Reading an Antibody Interface on a Poales Kinase Domain, Edit by Edit

The target is a protein kinase domain-containing protein from Poales.

Target sequence: MSILSQARSSKGTVYWMAPEVAKAKPHGPPADIWSLGCTVLEMLTGRVPYPDMEWTYALLKIGRGIPPEIPNTLSEDARDFIMRCVQKNPDDRPSAAQLLEHPFVQRPLQH

Starting antibody, heavy-chain and light-chain variable regions, each numbered sequentially from its first residue: VH: QVQLVETGGGLVQPGGSLRLSCEASEIKIRKQFLTWVRQAPGKGLEWVSLILPGGITELSDSLKGRFTVSRDNSKNTMNLEMNSLRAGDTAVYYCARPDLMTEFDDQVWGQGTTVTVSS VL: AIQLTQSPSSLSASVGDRVTITCQATHDIEDFFNWYQQKPGKAPKLLIYDAKNLVTGVPSRFSGSGFGTTFTFTISSLQPEDIATYFCHQLFSRPKIFGPGTKVEIK

Here is the predicted structure of the unmutated complex.
Amino acid sequence: MSILSQARSSKGTVYWMAPEVAKAKPHGPPADIWSLGCTVLEMLTGRVPYPDMEWTYALLKIGRGIPPEIPNTLSEDARDFIMRCVQKNPDDRPSAAQLLEHPFVQRPLQH
Amino acid sequence: QVQLVETGGGLVQPGGSLRLSCEASEIKIRKQFLTWVRQAPGKGLEWVSLILPGGITELSDSLKGRFTVSRDNSKNTMNLEMNSLRAGDTAVYYCARPDLMTEFDDQVWGQGTTVTVSS
Amino acid sequence: AIQLTQSPSSLSASVGDRVTITCQATHDIEDFFNWYQQKPGKAPKLLIYDAKNLVTGVPSRFSGSGFGTTFTFTISSLQPEDIATYFCHQLFSRPKIFGPGTKVEIK
Repeated sequence: MSILSQARSSKGTVYWMAPEVAKAKPHGPPADIWSLGCTVLEMLTGRVPYPDMEWTYALLKIGRGIPPEIPNTLSEDARDFIMRCVQKNPDDRPSAAQLLEHPFVQRPLQH
Repeated sequence: QVQLVETGGGLVQPGGSLRLSCEASEIKIRKQFLTWVRQAPGKGLEWVSLILPGGITELSDSLKGRFTVSRDNSKNTMNLEMNSLRAGDTAVYYCARPDLMTEFDDQVWGQGTTVTVSS
Repeated sequence: AIQLTQSPSSLSASVGDRVTITCQATHDIEDFFNWYQQKPGKAPKLLIYDAKNLVTGVPSRFSGSGFGTTFTFTISSLQPEDIATYFCHQLFSRPKIFGPGTKVEIK
């Protein structure tokens, strides 16, 4: 209850912030792609990004550009999808349109 | 260049109230991480509060119930409302960008405003 | 909560001397650790972040090191303008406390 309850509070939104948002820099759509990667990670693991970290510590990790851990137990497609989203440099992150073509999204009978 | 200016300090009796303001220039306070830090005479620094973008606030546990931190986007200020003041609250109060970020070329501290709690 | 201690609490040294200040934490805080300088009547100024990195514009005579629980701050050749109180600060967990400070004076 504790970590998941904290993640749903207003302070819980920190765990999904892109590095540029955490540094109070100008940001655009690539910040949402980072957050999408974090959301997919949460959906697949059942845990908030940066699990067991207090929110101010997670904020420092994010600000350094350190992505959340992605478990090796996830499929290769899931890991690749998330890793592309949580790249430090916003310009390296794919667009939403590019992500729709990713095998993780396109696999038949997965949905 | 970014500046932070504190106002609202003064002499107050125990049990009294004060409102401190930190006015920002060249930045929008709505988008900022900002902190209050205080320093009693001849003592070290003590963290008081933090504001994050999106209206998230955090206050030192020992000050909850007596102090509140907020911002006023129309005036571009961060405010600290202090109630039930005690002699131990006597300090210089600074506002600053917190050092939570890894880019420190933009460090900014105000000059401080002095609060004296005395009968 | 994490506690910080600094040693010495004060020191007096001659211009050109090497000065070393130590800060100890009660818990492993990795390198989420900063050093501040505060001159009399002025706001604090960050000198060193993440234990060892100098802020842009800080003279190279200042340095820091450490990881985990023990951190050191060094002035390789003390200058008159270095008269100040130096504070360590941990950012690992709340409350984000400062050390008690080390006052540095010139003989």

Every structure and every effect on binding described here was computed; none was measured.

1. Against the target, the variant carrying heavy-chain p.Ile56Arg, light-chain p.Asp31Leu and light-chain p.Leu91Tyr was predicted to perform far worse than the parent, here the starting antibody. In the parent, heavy-chain Ile56 (CDR-H2) lay against target Ser10 and Lys11, light-chain Asp31 (CDR-L1) formed a salt bridge with target Arg64, and light-chain Leu91 (CDR-L3) made slight contact with target Leu60. The new complex could not be modelled reliably, so its contacts are unknown. One plausible factor is charge: Arg56 would bring a positive group towards Lys11, while Leu31 cannot pair with Arg64. The starting antibody remained the parent.

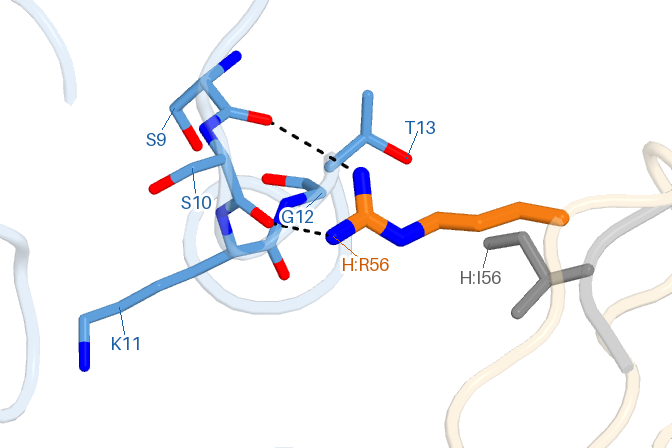
Close-up of heavy-chain p.Ile56Arg with target residues Ser10, Lys11 and Thr13; the old side chain is gray, the new one orange and the target's residues blue. Only one of the repeated predictions is pictured each time, with dashes for its possible hydrogen bonds; the text follows the consensus of the predictions, so the two can differ.

2. Against the parent, the combination of heavy-chain p.Pro53His, p.Gly54Ile and p.Met101Phe likely won on binding. Pro53 and Gly54 (both CDR-H2) had made no steady contact. In the model, the His53 side chain hydrogen-bonded to the backbone of target Val21 and rested on Ala22 and Ala24, while Ile54 reached Met17. In CDR-H3, Met101 had covered Ala22 and Lys23; Phe101 covered Lys23, Leu59, Leu60 and Gly63. There were costs: Thr102 lost its hydrogen bond to the Gly63 backbone, and Glu103 its salt bridge with Lys25. The added nonpolar contact may have outweighed them, though the three edits cannot be separated. This candidate became the parent.

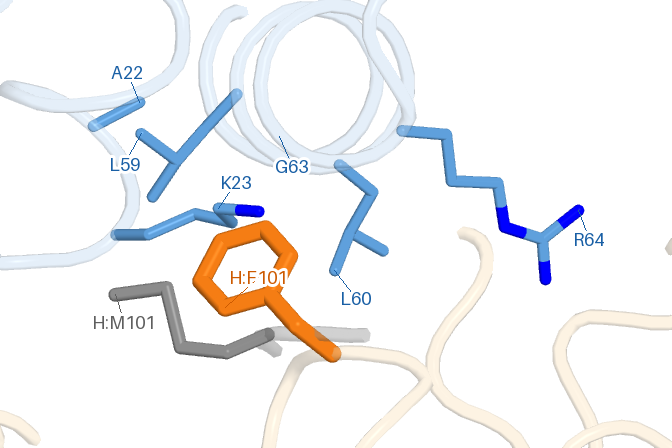
Close-up of heavy-chain p.Met101Phe with target residues Ala22, Lys23, Leu59, Leu60 and Gly63.

3. The pairing of light-chain p.Leu91Ile with light-chain p.Arg94Val was worth a look, because it was predicted to improve binding to the target. Both residues sit in CDR-L3. Position 91 hardly changed, with leucine and isoleucine alike only grazing target Leu60. Arg94 had touched target Glu54 and Thr56 lightly in the parent; Val94 settled firmly against Thr56. Elsewhere, heavy-chain Leu52 lost its contact with target Leu59. A compact nonpolar side chain may simply have suited position 94 better than a charged one that was forming no salt bridge. This candidate became the parent.

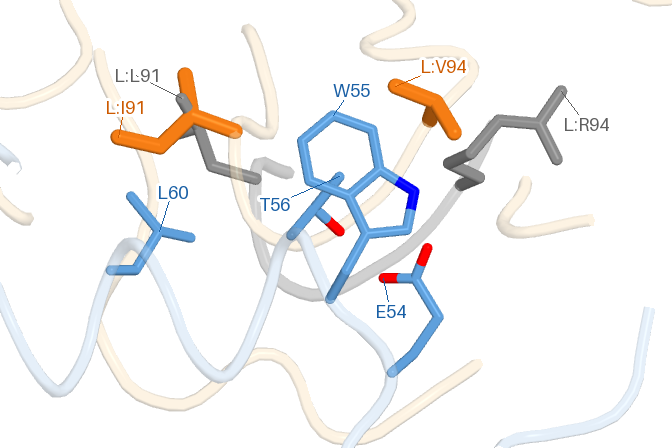
Close-up of light-chain p.Arg94Val and p.Leu91Ile with target residues Glu54, Trp55, Thr56 and Leu60.

4. With light-chain p.Phe92Val and light-chain p.Val94Ser, the binder may well have bound the target just as before, according to the prediction. Val92 (CDR-L3) kept the contact that Phe92 had made with target Tyr57, and its backbone gained a hydrogen bond to Thr56. Ser94, smaller and more polar than Val94, only brushed Thr56. Heavy-chain Leu100 and light-chain Ile91 both gained contact with target Leu60, while heavy-chain Asp106 lost a salt bridge with Lys25. These gains and losses may have roughly cancelled. The parent was unchanged.

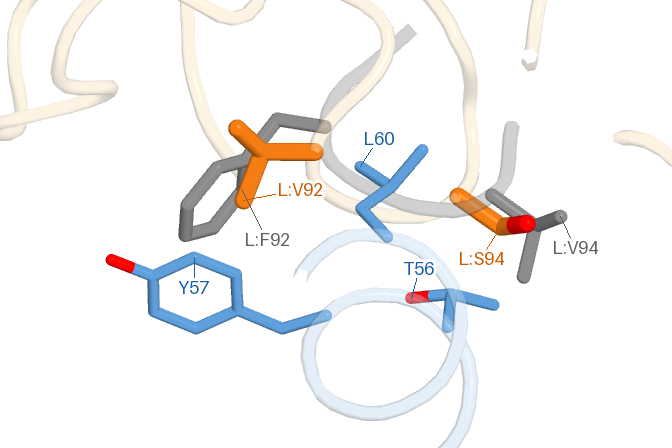
Close-up of light-chain p.Phe92Val and p.Val94Ser with target residues Thr56, Tyr57 and Leu60.

5. Bottom line on heavy-chain p.His53Lys, heavy-chain p.Ile56Tyr and light-chain p.Phe32Tyr together: much poorer predicted binding. Two of the three sites looked healthy. Tyr56 kept Ile56's contacts with target Ser10, Lys11 and Trp55 and added a hydrogen bond to Lys11, and light-chain Tyr32 (CDR-L1) still covered Tyr57, Leu60 and Arg64. At position 53, however, the hydrogen bond to the Val21 backbone and the packing on Ala22 and Ala24 disappeared, leaving Lys53 just grazing Val21. That loss is the likeliest visible reason, but the edits were not tested apart. The parent stayed in place.

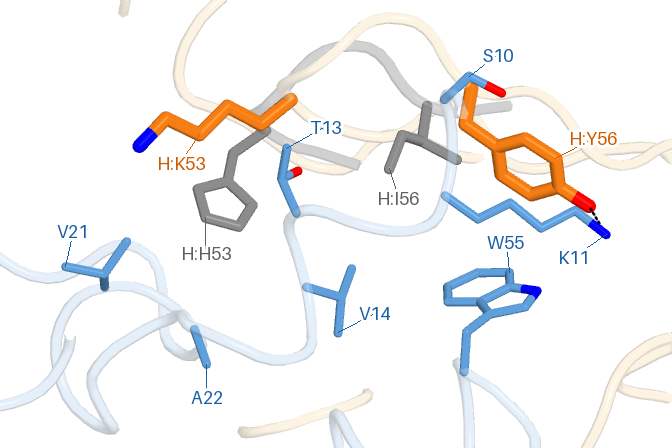
Close-up of heavy-chain p.Ile56Tyr and p.His53Lys with target residues Ser10, Lys11, Val21, Ala22 and Trp55.

6. Against the target, the variant with heavy-chain p.His53Leu, heavy-chain p.Phe101Met and light-chain p.Leu91Trp's counterpart at the current residue, p.Ile91Trp, was predicted to perform worse than the parent. Leu53 reached target Met17 but gave up the Val21 hydrogen bond and the contacts with Ala22 and Ala24. Met101 covered Ala22 and Lys23, losing Phe101's hold on Leu59, Leu60 and Gly63. Trp91 did pack on Leu60, yet light-chain Phe32 lost Tyr57 and light-chain Val94 lost Thr56. A plausible reading is that one bulky new contact did not repay several lost ones. The parent was kept.

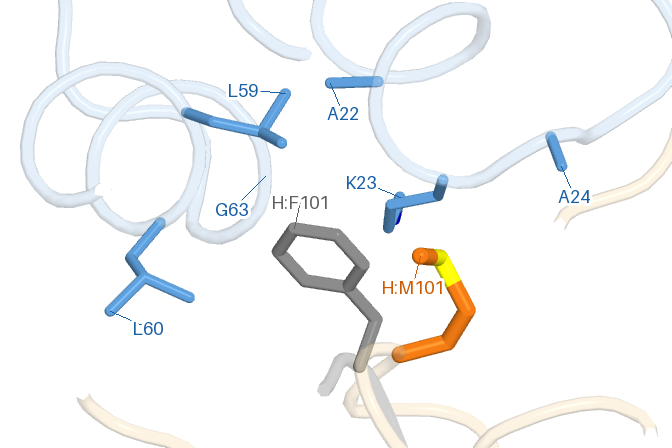
Close-up of heavy-chain p.Phe101Met with target residues Ala22, Lys23, Leu59, Leu60 and Gly63.

7. Against the parent, heavy-chain p.Ile56Ala, light-chain p.Ile91Thr and light-chain p.Phe92Arg together likely tied on binding. Ala56, though much smaller than Ile56, stayed against target Lys11 and Trp55 and gave up only Ser10. Thr91 grazed Leu60 much as Ile91 had. Arg92 still lay on Tyr57, and heavy-chain Leu52 gained contact with Leu59. Most of the original contacts survived, which may be why the predicted change was so small. The parent was not replaced.

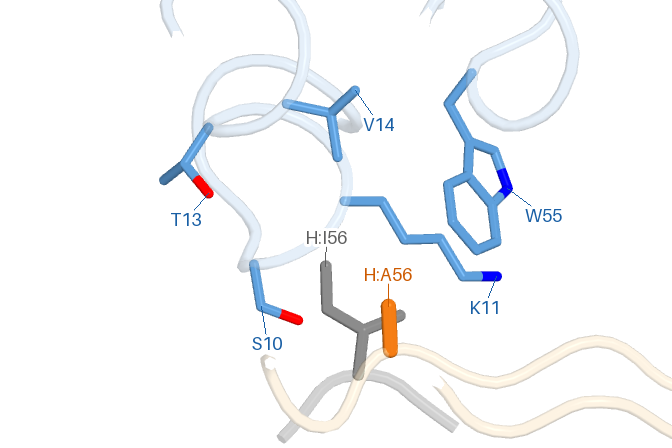
Close-up of heavy-chain p.Ile56Ala with target residues Ser10, Lys11 and Trp55.

8. The trio of heavy-chain p.His53Arg, heavy-chain p.Ile54Val and light-chain p.Phe32Met was worth a look, because it was predicted to impair binding to the target severely. The parent's His53 held the Val21 backbone and packed on Ala22 and Ala24, Ile54 covered Met17, and light-chain Phe32 covered Tyr57, Leu60 and Arg64. No trustworthy placement of the new complex emerged, so what the replacements touched cannot be said, nor which edit did the harm. The same parent went forward.

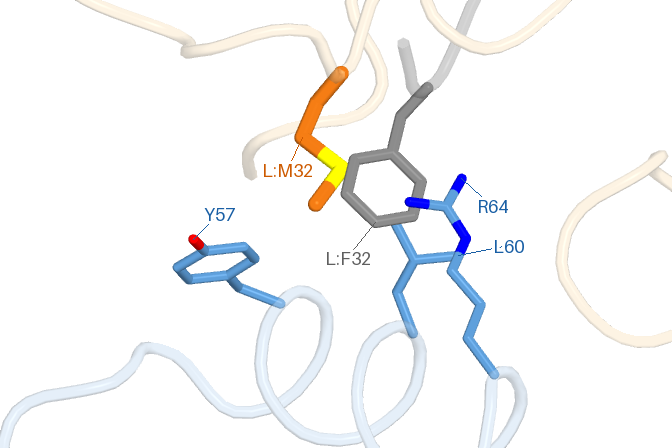
Close-up of light-chain p.Phe32Met with target residues Tyr57, Leu60 and Arg64.

9. With heavy-chain p.Lys31Arg, light-chain p.Phe92Met and light-chain p.Lys96Met, the binder may well have bound the target more avidly, by prediction. Two edits changed little locally: position 31 (CDR-H1) still grazed target Ala24, and position 96 (CDR-L3) still grazed Thr56. Met92 kept Phe92's contact with Tyr57 and gained a backbone hydrogen bond to Thr56. Val92 had made that same bond earlier without a predicted gain, so the bond alone is a poor explanation. His53 also gained Met17 and light-chain Ile91 gained Leu60, while heavy-chain Ile56 lost Trp55. The contacts do not settle which edit mattered. This candidate became the parent.

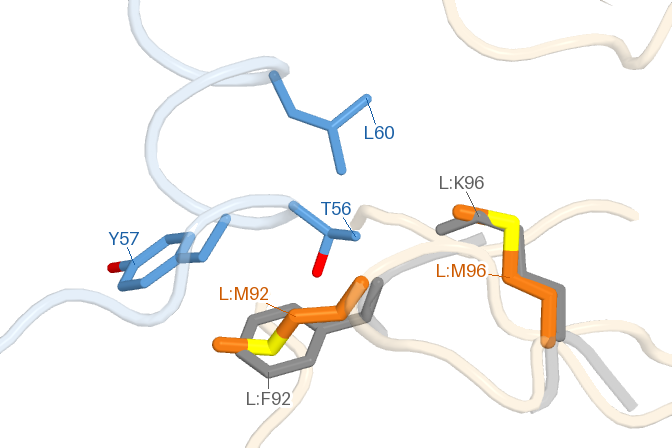
Close-up of light-chain p.Phe92Met and p.Lys96Met with target residues Thr56, Tyr57 and Leu60.

10. Bottom line on heavy-chain p.Glu103Asp with heavy-chain p.Gln107Glu: predicted binding essentially unaffected. Glu103 (CDR-H3) had formed salt bridges with target Lys23 and Lys25 and packed on Lys23. Asp103, with the same charge but a shorter side chain, only skimmed both lysines. Residue 107 made no steady contact in either form. His53 lost Met17, while the Met92 backbone gained a hydrogen bond with the Tyr57 backbone. The contacts do not clearly explain why losing two salt bridges cost so little. The parent stood.

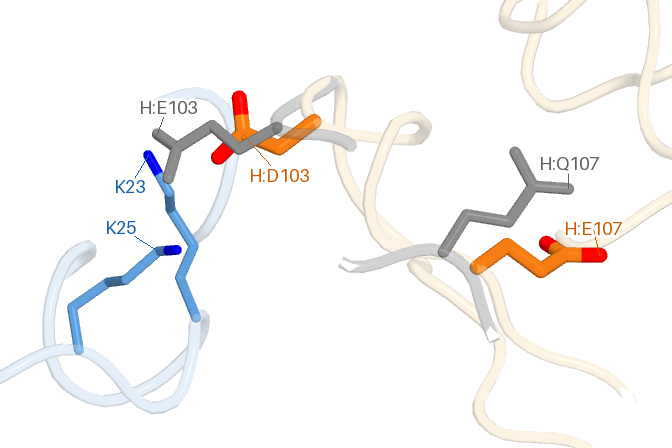
Close-up of heavy-chain p.Glu103Asp and p.Gln107Glu with target residues Lys23 and Lys25.

11. Against the target, the variant combining heavy-chain p.Gln32Ser and heavy-chain p.Glu103Asp was predicted to perform on par with the parent. This time Asp103 retained the salt bridges with both Lys23 and Lys25, losing only the packing on Lys23. Residue 32 (CDR-H1) had no steady contact before or after. His53 lost Met17 and light-chain Val94 lost Thr56. Preserving the negative charge at 103 may have helped hold the balance. The parent carried on.

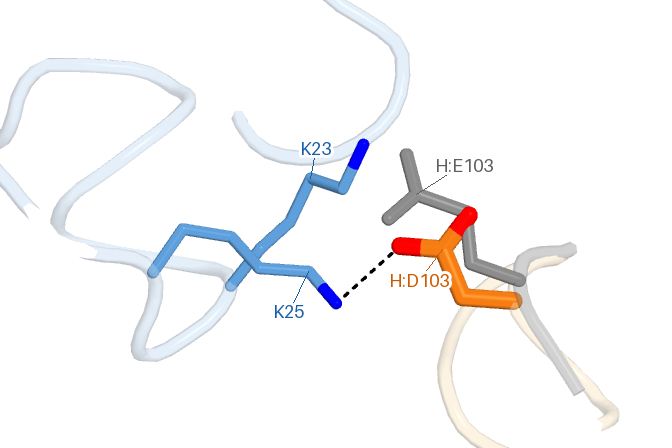
Close-up of heavy-chain p.Glu103Asp with target residues Lys23 and Lys25.

12. Against the parent, heavy-chain p.Lys28Asp, p.Glu103Asp and p.Phe104Gln together likely tied on binding. Asp103 still packed on target Lys23 and kept its salt bridge there, but lost the one with Lys25. Phe104 (CDR-H3) had made no steady contact; Gln104 lightly touched both lysines. Position 28 (CDR-H1) stayed clear of the target throughout, which may be why even a reversal of its charge made no visible difference. The parent was retained.

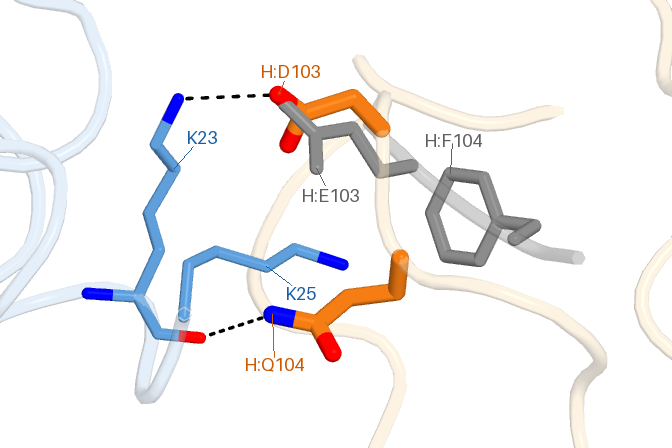
Close-up of heavy-chain p.Glu103Asp and p.Phe104Gln with target residues Lys23 and Lys25.

13. The pair heavy-chain p.Phe104Gln and light-chain p.Asn53Thr was worth a look, because it was predicted not to move binding to the target. Neither position, one in CDR-H3 and the other in CDR-L2, had a steady contact before or after, which fits the flat result. Small shifts appeared elsewhere: heavy-chain Ile56 gained Trp55, His53 lost Met17 and light-chain Val94 lost Thr56. The parent did not change.

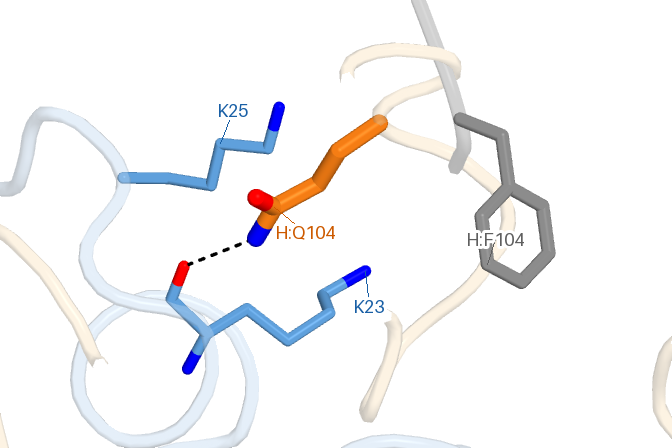
Close-up of heavy-chain p.Phe104Gln with target residues Lys23 and Lys25.

14. With heavy-chain p.His53Val, heavy-chain p.Glu58Tyr and light-chain p.Phe32Gln, the binder may well have bound the target far less avidly, by prediction. The whole antibody shifted in the model. Val53 kept only Ala24. Glu58 (CDR-H2) had paired with Lys11 and packed on Trp55; Tyr58 held nothing steadily. Gln32 hydrogen-bonded to Arg64 but left Tyr57, Leu60 and Lys61. Ile54 gained Ser10 and Ile56 gained Trp55, which evidently did not compensate. Losing the acidic partner of Lys11 may have contributed, but three edits and a shifted pose prevent any finer assignment. The parent remained.

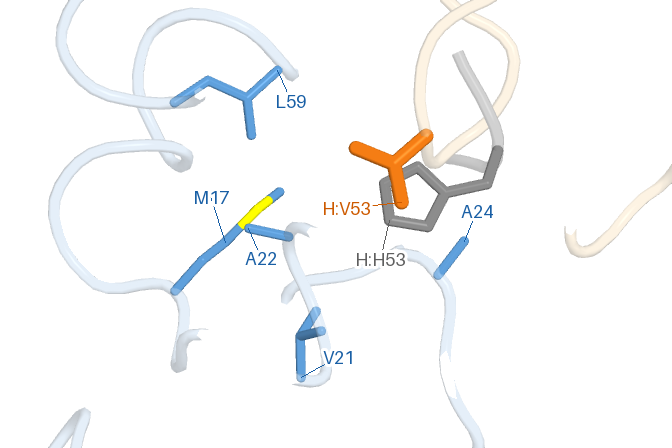
Close-up of heavy-chain p.His53Val with target residues Met17, Val21, Ala22, Ala24 and Leu59.

15. Bottom line on heavy-chain p.His53Met plus light-chain p.Val94His: much poorer predicted binding. Met53 touched only target Ala24, forfeiting the Val21 hydrogen bond and the contacts with Met17 and Ala22. Val94 had packed on Trp55 and Thr56, whereas His94 merely skimmed Glu54 and Thr56. Light-chain Met96 gained Thr56. Methionine's side chain cannot replace histidine's hydrogen bond, which may be part of the cost; the share due to position 94 is unknown. The parent was carried forward again.

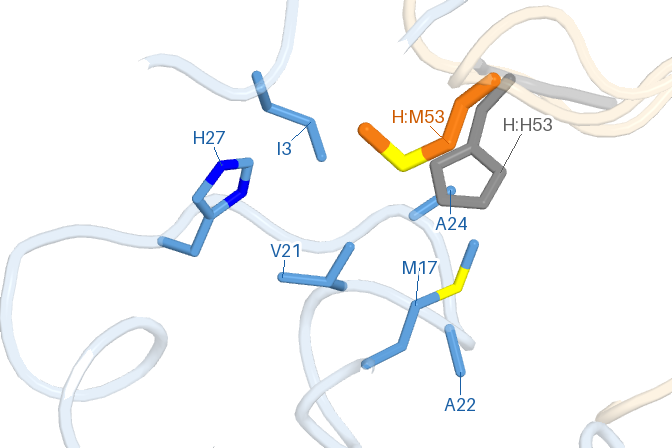
Close-up of heavy-chain p.His53Met with target residues Met17, Val21, Ala22 and Ala24.

16. Against the target, the variant with heavy-chain p.Glu58Ile and light-chain p.Ser93Gly was predicted to perform worse than the parent. Ile58 still packed on target Trp55 but lost both the packing on Lys11 and the salt bridge with it, as an uncharged side chain must. Position 93 (CDR-L3) made only light contact in either form, and light-chain Ile91 lost Leu60. The missing charge pair is a reasonable suspect, though not an isolated one. The parent held.

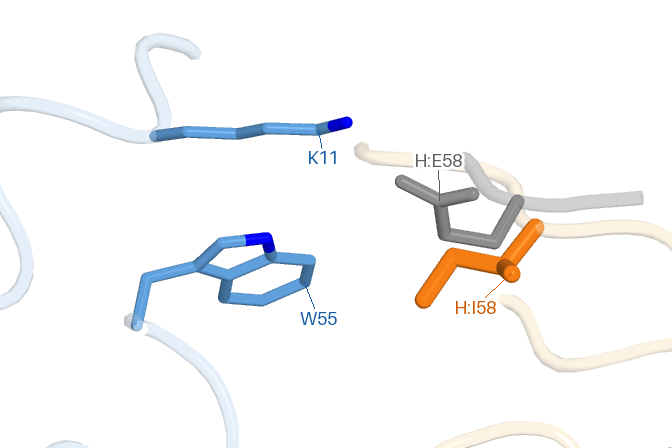
Close-up of heavy-chain p.Glu58Ile with target residues Lys11 and Trp55.

17. Against the parent, heavy-chain p.Arg31Ser with light-chain p.Phe32Leu likely lost on binding. Ser31 grazed target Ala24 just as Arg31 had. Leu32 kept Tyr57 but lost Leu60, Lys61 and Arg64, perhaps because it is smaller than phenylalanine and lacks the aromatic ring. The neighbouring light-chain Asp31 also lost its salt bridge with Arg64. Heavy-chain Leu100 gained Leu60 and a backbone hydrogen bond to Arg64, without a predicted rescue. The parent was unchanged.

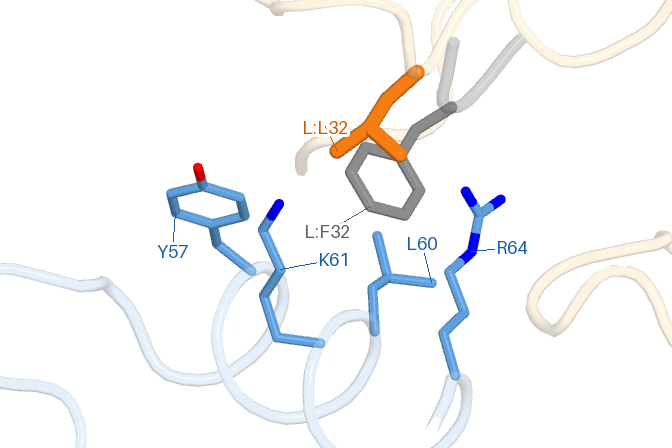
Close-up of light-chain p.Phe32Leu with target residues Tyr57, Leu60, Lys61 and Arg64.

The overall best was therefore the candidate from paragraph 9, predicted to bind far better than the starting antibody.

Final antibody, heavy-chain and light-chain variable regions: VH: QVQLVETGGGLVQPGGSLRLSCEASEIKIRRQFLTWVRQAPGKGLEWVSLILHIGITELSDSLKGRFTVSRDNSKNTMNLEMNSLRAGDTAVYYCARPDLFTEFDDQVWGQGTTVTVSS VL: AIQLTQSPSSLSASVGDRVTITCQATHDIEDFFNWYQQKPGKAPKLLIYDAKNLVTGVPSRFSGSGFGTTFTFTISSLQPEDIATYFCHQIMSVPMIFGPGTKVEIK

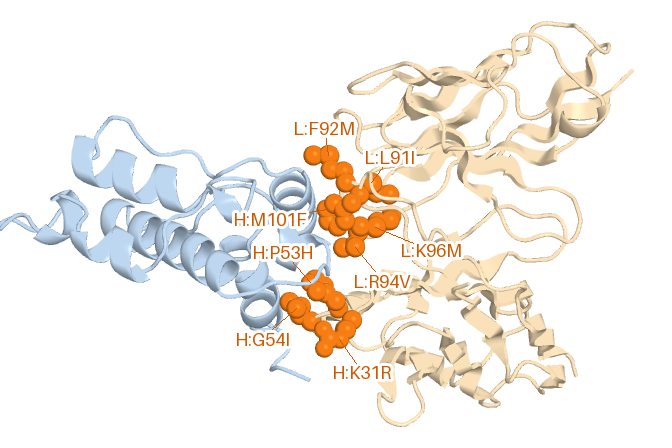
The whole final complex, with the target pale blue, the binder pale orange and the side chains that differ from the start shown as orange spheres.

What does this target want from a binder? The predictions favor nonpolar side chains set among well-placed acidic ones. Heavy-chain position 53 favors histidine, which joins a hydrogen bond to Val21 with packing on Met17, Ala22 and Ala24. Lysine, leucine, arginine, valine and methionine all appeared there in losing candidates, though always beside other edits. Heavy-chain position 101 favors phenylalanine over methionine for its broader reach across Lys23, Leu59, Leu60 and Gly63, and isoleucine at 54 suits Met17.

The target's basic residues call for acidic partners. Heavy-chain Glu58 answers Lys11, and both replacements tried there lost. Light-chain Glu30 pairs with Lys61, and light-chain Asp31 and Asp50 pair with Arg64. Heavy-chain Glu103 faces Lys23 and Lys25, but aspartate was predicted to serve about as well.

On the light chain, position 32 favors phenylalanine. Tyrosine, methionine, glutamine and leucine all came in losing combinations, although tyrosine kept the contacts, so its own effect is unclear. Position 94 favors a small nonpolar residue such as valine; serine came in a tie and histidine in a loss. Position 92 is more forgiving, with methionine in the best candidate and valine and arginine in ties.

The predictions advise against trading away His53, Glu58 or light-chain Phe32, and against placing arginine at heavy-chain position 56, near Lys11, where alanine was tolerated. Positions without steady contact, such as heavy-chain 104, offer freedom to vary but little visible leverage.